User: The target is a bacterial group II intron maturase.

Target sequence: MRSWWKTSRTDKSIKELAHWYNPIIQGWISYYGKFYKTGIYGLLERFNMRLVLWVTKKYKGFRGRKARARQWLGRFAKANPNLFAHWRFGIRPLKTI

Starting minibinder: SSKKEKKKKKVLAALKKDLEAMEPVMDAQAEAPDGDDEEEVNAKNKARLKRIEKSQRRVYVEVASQ

Backbone model:
């Protein structure tokens, strides 16, 4: 973990990912967030779960460590609550044990 | 009331389809090797996401006109 953290570009890569997806996510929230809230929540929660899987695939330190990747993403989202548009909307990955 | 439920179902189906299209793009980005291949994957991913964004706007205009 510490060695991975020291050499990793995780923050830069996930920030680039947010830049790419935010226009689409923001569109969903702006267009449908007030009137189709429950459905939007479910889809954005699914997106957060895919982010966990992305972490386990992108970074060798998390390969096969889905629970650790989820914990890291939860801490990261708490520290960066406005990075993804839906995190700002209140739908953040939670570190649950 | 029935008309509202049909519209809601159509909207959520379209959003689910968009999410499903975005997931393979995320997988491809995660699995891309470093270097030139990563840049090519990123360029294809950006183009795909841009098409999804345009389709999303088109769907919204159609829904809002009803």
């Amino acid at each position: 973990m510490r060695s991975w953290w020291k050499t990793s570009r995780t923050d830069k890569s996930i920030k680039e990912l947010a830049h790419w997806y935010n226009p689409i996510i923001q569109g969903w929230i702006s267009y449908y967030g007030k009137f189709y809230k429950t459905g939007i929540y479910g889809l954005l929660e699914r997106f957060n779960m895919r982010l966990v899987l992305w972490v386990t695939k992108k970074y060798k330190g998390f390969r096969g460590r889905k629970a650790r990747a989820r914990q890291w993403l939860g801490r990261f989202a708490k520290a960066n609550p406005n990075l993804f548009a839906h995190w700002r909307f209140g739908i953040r990955p939670l570190k649950t044990i | 009331s029935s008309k509202k439920e049909k519209k809601k179902k159509k909207v959520l189906a379209a959003l689910k389809k968009d999410l499903e299209a975005m997931e393979p793009v995320m997988d491809a980005q995660a699995e891309a090797p470093d270097g030139d291949d990563e840049e090519e994957v990123n360029a294809k991913n950006k183009a795909r996401l841009k098409r999804i964004e345009k389709s999303q706007r088109r769907v919204y205009v159609e829904v809002a006109s009803q």

Every structure and binding outcome here comes from computation, not experiment.

In the first trial, is the binder with M26L and A64K expected to keep, gain or lose binding?

Advisor: It is predicted to gain binding and becomes the reference. Binder L26 retains methionine's packing against target Y21, R50 and W54, trading F47 and L51 for L17. Compact leucine may fit this hydrophobic patch better. Position 64 makes no stable contact either way, but neither mutation is tested alone.

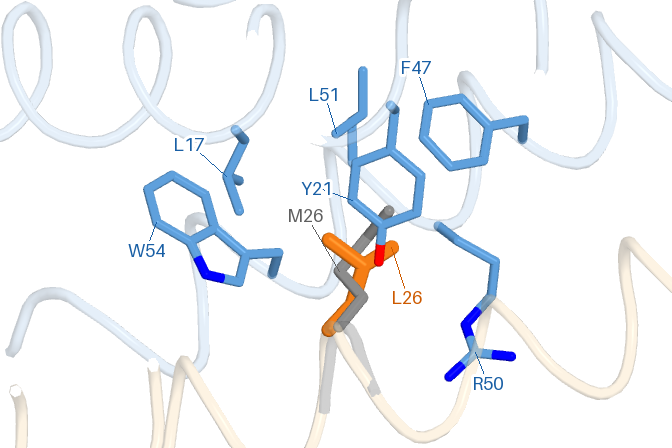
M26L near target L17, Y21 and W54, with the old side chain gray, the new orange and target residues blue. The close-ups each come from a single predicted structure, whose polar contacts are dashed; some don't hold up in repeat predictions, and the text doesn't count them.

User: Does binding survive K8E, L19H and D27G intact?

Advisor: No, predicted binding weakens sharply, and no reliable pose emerges. In the reference, binder K8 touches target Y36, L19 nestles among target W28, L43, R46 and F47, and D27 pairs with target R50 and K57. Losing both hydrophobic packing and salt bridges probably hurts.

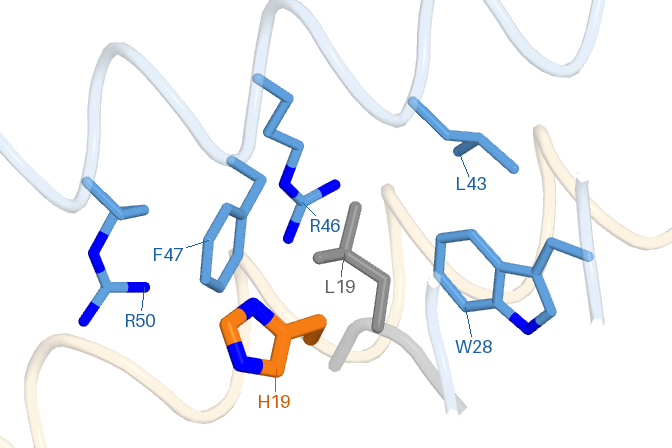
L19H, overlaid on the reference pose, near target W28, L43 and F47.

User: Is the D18Q variant predicted to bind less well than the reference?

Advisor: No, comparable binding is predicted, so the reference stays. Glutamine hydrogen-bonds to target W28, which aspartate only grazes, but contacts lost elsewhere may offset that.

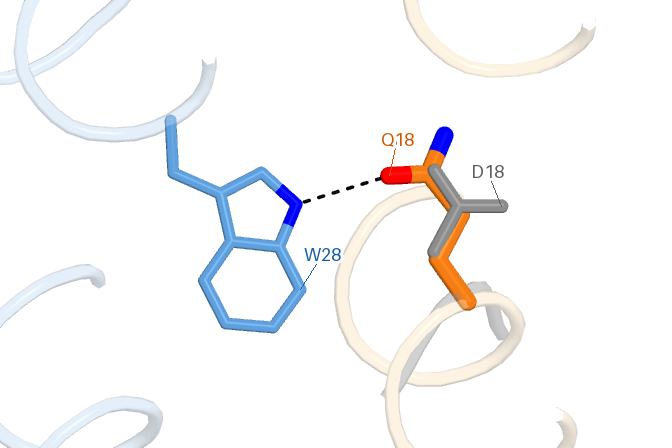
D18Q beside target W28.

User: Should L49D with Y60W keep, gain or lose binding?

Advisor: A large loss is predicted, with no dependable pose. Binder L49 ordinarily lies against target W20, Y21 and I24, and Y60 against target Y31 and Y32. Placing aspartate's charge in the hydrophobic patch is a plausible cause.

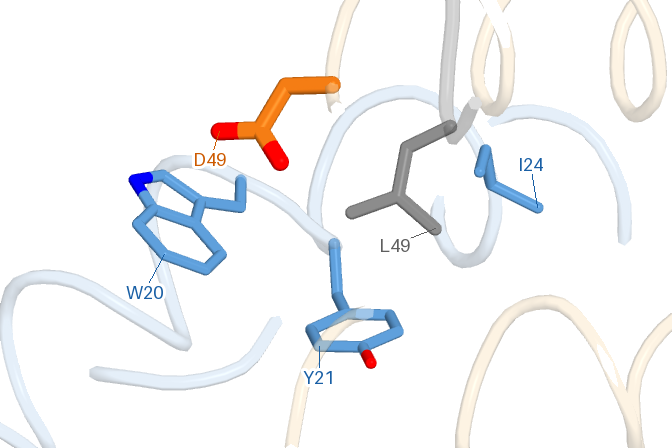
L49D, overlaid on the reference pose, near target W20, Y21 and I24.

User: Does binding survive E53L and Q56A?

Advisor: No, modelled binding falls steeply. Leucine adds target P23 to the existing I24 contact. Alanine, however, gives up glutamine's hydrogen bond to the target I24 backbone and its close packing with I24, G27, W28 and Y31, probably the greater cost.

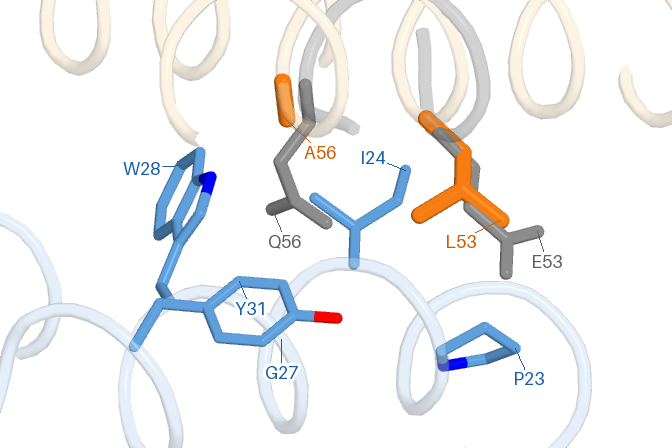
Q56A and E53L near target P23, I24 and W28.

User: Is the variant with I52W and Y60M expected to bind less well than the reference?

Advisor: Yes, it is expected to bind much less well. Tryptophan reaches target W28 as well as I24, but methionine meets I24 instead of the Y31 and Y32 rings that tyrosine contacts. The lost aromatic packing may outweigh the additions.

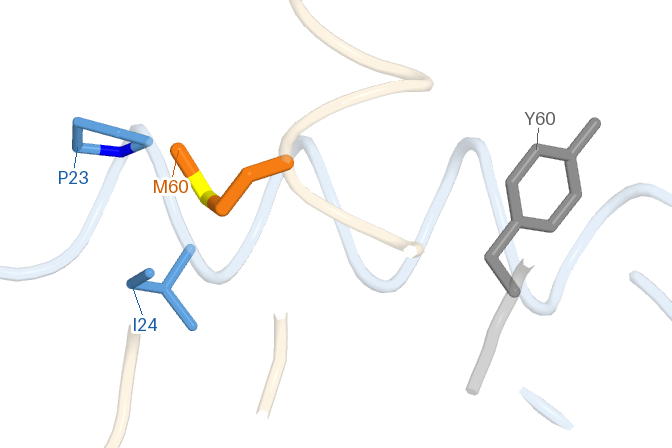
Y60M near target P23 and I24, with the old binder overlaid on the new pose.

User: Is L15R with E38A expected to keep, gain or lose binding?

Advisor: It is expected to lose heavily, leaving its placement uncertain. Arginine brings charge where leucine fits among target W28, Y32, I40 and L43, while alanine cannot keep glutamate's salt bridge to target K58. Either could contribute.

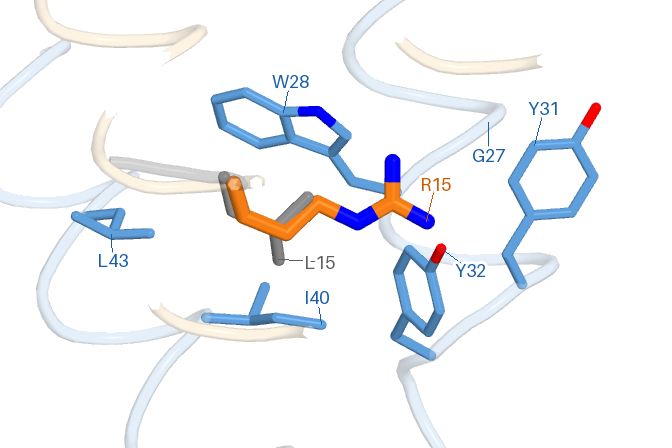
L15R, overlaid on the reference pose, near target W28, Y32, I40 and L43.

User: Does binding withstand V11M, K16F and L26Y?

Advisor: No, predicted binding drops greatly, without a trustworthy pose. Binder V11 normally meets target Y32 and Y36, K16 meets target L43, and L26 sits by target Y21 and W54. The bulkier replacements may crowd the first helix's binding face.

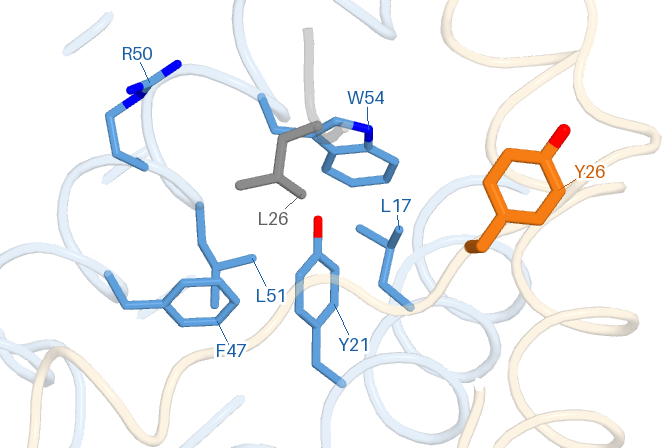
L26Y, overlaid on the reference pose, near target L17, Y21 and W54.

User: Is K8D with D18N expected to bind less well than the reference?

Advisor: Yes, predicted binding is weaker. Binder D8 adds a hydrogen bond to the packing against target Y36, and position 18 still only brushes target W28. These local contacts do not explain the decline, though hydrogen bonds rearrange elsewhere.

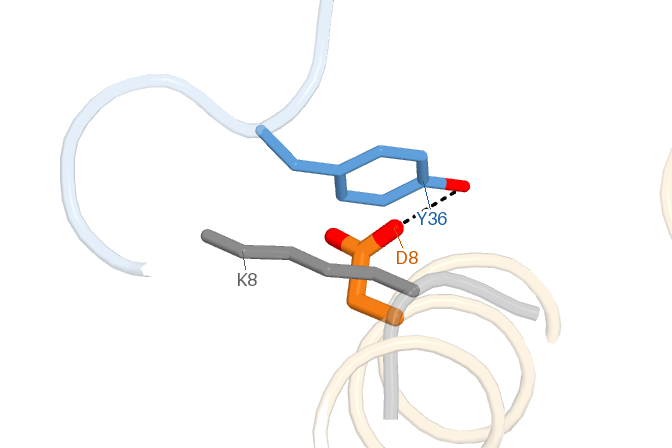
K8D beside target Y36.

User: Should E20A, L26Q and V63I together keep, gain or lose binding?

Advisor: They are predicted to lose a great deal, and the pose is unresolved. Binder E20 and V63 merely skim target R46 and Y32, respectively, so suspicion falls on polar glutamine replacing leucine against target L17, Y21 and W54.

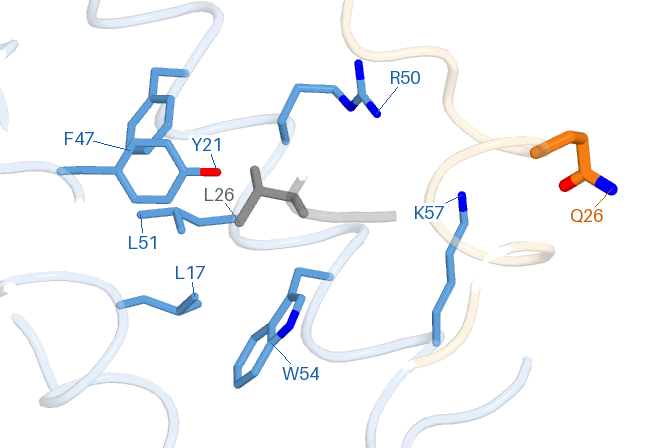
L26Q, overlaid on the reference pose, near target L17, Y21 and W54.

User: Does binding survive L19I and E23V intact?

Advisor: No, computed binding is far weaker, with no convincing pose. Valine cannot form glutamate's salt bridges to target R46 and R50, and isoleucine may fit target W28, L43 and F47 less well than leucine. Both replacements are also beta-branched, which tends to suit helices less.

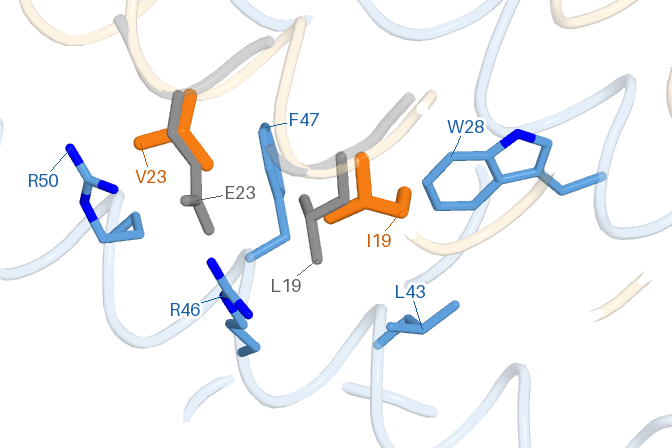
L19I and E23V, overlaid on the reference pose, near target W28, R46 and R50.

User: Is the variant with N42D and Q56I predicted to bind less well than the reference?

Advisor: Yes, it is predicted to bind far less well, and no clear pose emerges. Aspartate puts charge where asparagine touches target W20. Isoleucine's side chain cannot hydrogen-bond to the target I24 backbone, so, as with Q56A, losing glutamine's bond may matter.

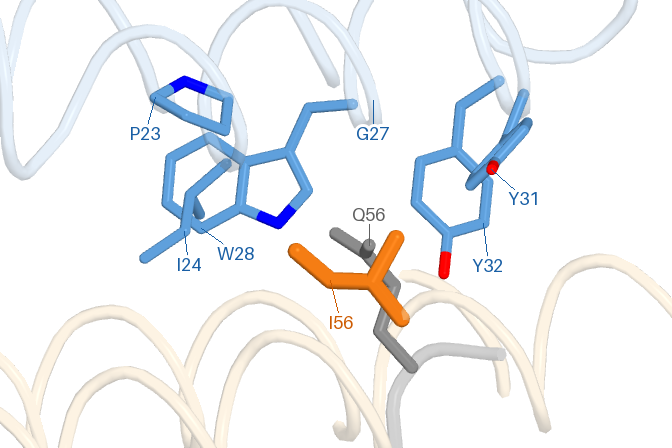
Q56I, overlaid on the reference pose, near target I24, G27 and Y31.

User: Is E23W expected to keep, gain or lose binding?

Advisor: It is expected to lose binding. Tryptophan rests against target F47 and R50 but forfeits the salt bridges to R46 and R50. This lone mutation suggests that charge pairing is worth more here than bulk.

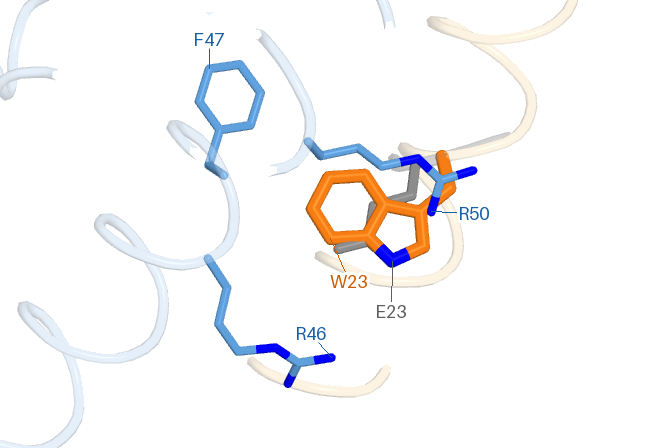
E23W near target R46, F47 and R50.

User: Does binding survive V25A, L26M and N42F?

Advisor: No, it is predicted to weaken. Alanine loses most of valine's contact with target Y21, methionine regains target F47 and L51 but loses L17, and phenylalanine touches target W20 as asparagine does. This fits a preference for leucine at binder position 26 without isolating it.

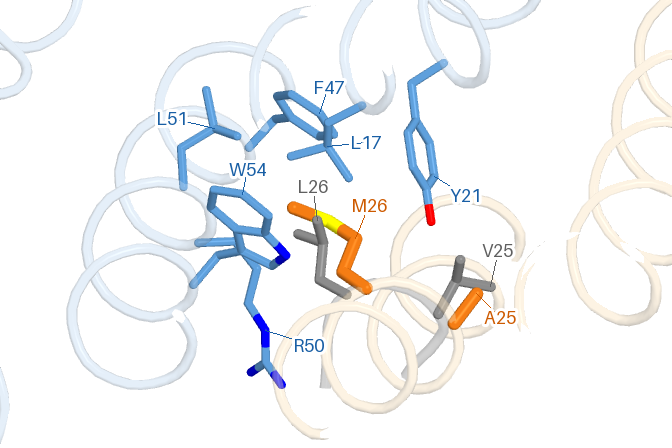
L26M and V25A near target L17, Y21, F47 and L51.

User: Is D27E with A30K expected to bind less well than the reference?

Advisor: Yes, modelled binding is much weaker, with no settled pose. Binder D27 pairs with target R50 and K57, and longer glutamate may fit poorly. Binder A30 tucks against target W54, K57 and K58, where lysine could cause crowding and repulsion.

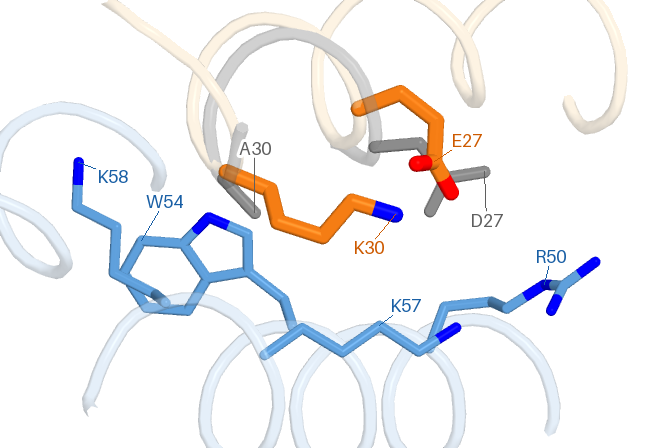
A30K and D27E near target R50, W54, K57 and K58.

User: Should L12F, L26A and Q29K keep, gain or lose binding?

Advisor: A large loss is predicted, and the placement is unreliable. Phenylalanine adds bulk where leucine meets target G39, and alanine probably underfills the space by target Y21 and W54. Lysine replaces a glutamine hydrogen-bonded to target W54 and K58, bringing like charges together.

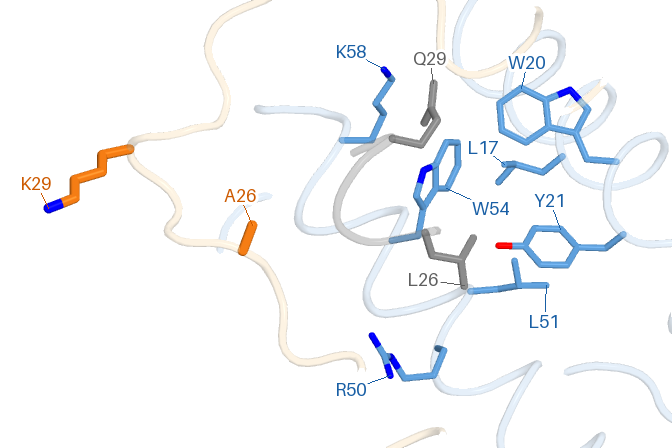
L26A and Q29K, overlaid on the reference pose, near target Y21, W54 and K58.

User: Does binding survive L12K intact?

Advisor: Yes, and it is predicted to improve, making this the reference. Lysine lies against target Y36, whereas leucine meets G39. Binder K7 and V11 gain contact with target F35, although binder L19 loses target R46 and F47. Lysine's long, flexible chain may help the helix settle against these aromatic rings.

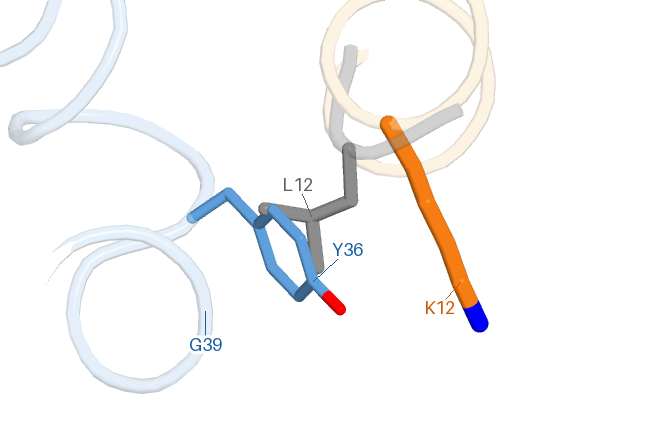
L12K near target Y36 and G39.

User: Is the variant with L15M, D18Q and V25T expected to bind less well than the reference?

Advisor: No, it is predicted to bind better, and all three are carried forward. Methionine trades target W28 for G39 while keeping Y32, Y36, I40 and L43. Glutamine preserves the hydrogen bonds to target W28 and Y32 that aspartate makes in this reference. Threonine hydrogen-bonds to target Y21, which valine now scarcely reaches. D18Q alone is neutral in an earlier background, hinting that the others contribute, but the credit cannot be divided.

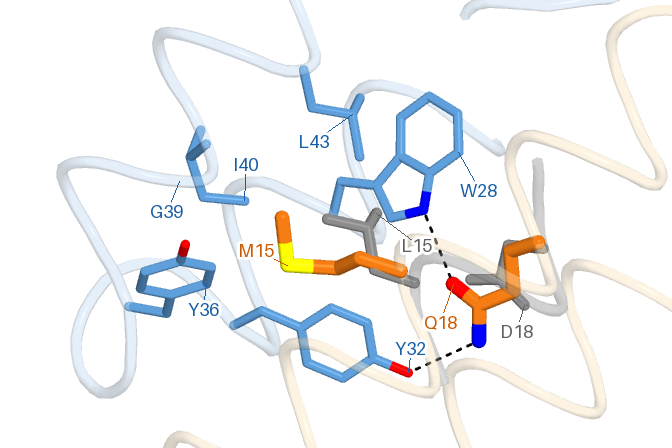
L15M and D18Q near target W28, Y32, Y36 and L43.

User: Which design is best overall?

Advisor: The latest reference, carrying L12K, L15M, D18Q, V25T, M26L and A64K. It is predicted to bind far better than the start, with a confidently modelled interface.

Final sequence: SSKKEKKKKKVKAAMKKQLEAMEPTLDAQAEAPDGDDEEEVNAKNKARLKRIEKSQRRVYVEVKSQ

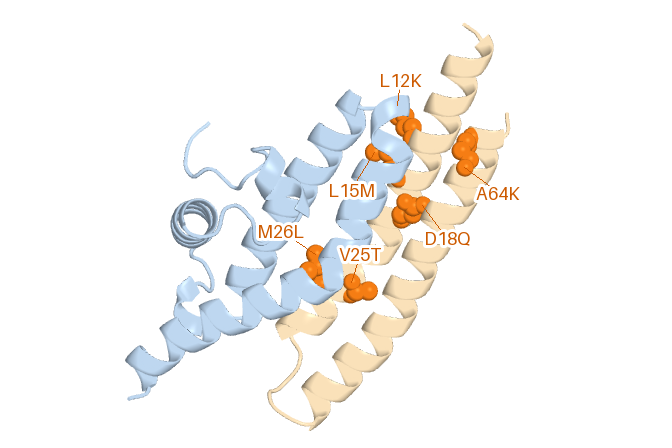
The final complex, with the target pale blue, the binder pale orange and side chains that differ from the start as orange spheres.

User: What does this target want from a binder?

Advisor: The predictions favor two helices covering its aromatic-rich surface, though most preferences are inferred from combined mutations. The hydrophobic core uses binder M15 against target Y32, I40 and L43, with binder M22, L26 and L49 around target Y21 and binder L19 beside target R46. Binder Y60 meets target Y31 and F35, and lysine outperforms leucine at binder position 12, near target Y36.

Hydrogen bonds accompany this packing: binder Q56 to the target I24 backbone, Q18 to target W28 and Y32, T25 to target Y21, and Q29 to target W54. Acidic binder E23, D27 and E38 complement target R46, R50, K57 and K58, with small A30 fitting alongside.

The predictions favor avoiding charge at binder positions 15 and 49, aromatic, polar or tiny replacements for L26, and lysine at 29 or 30. They also favor keeping leucine at 19, the acid at 23 and glutamine at 56.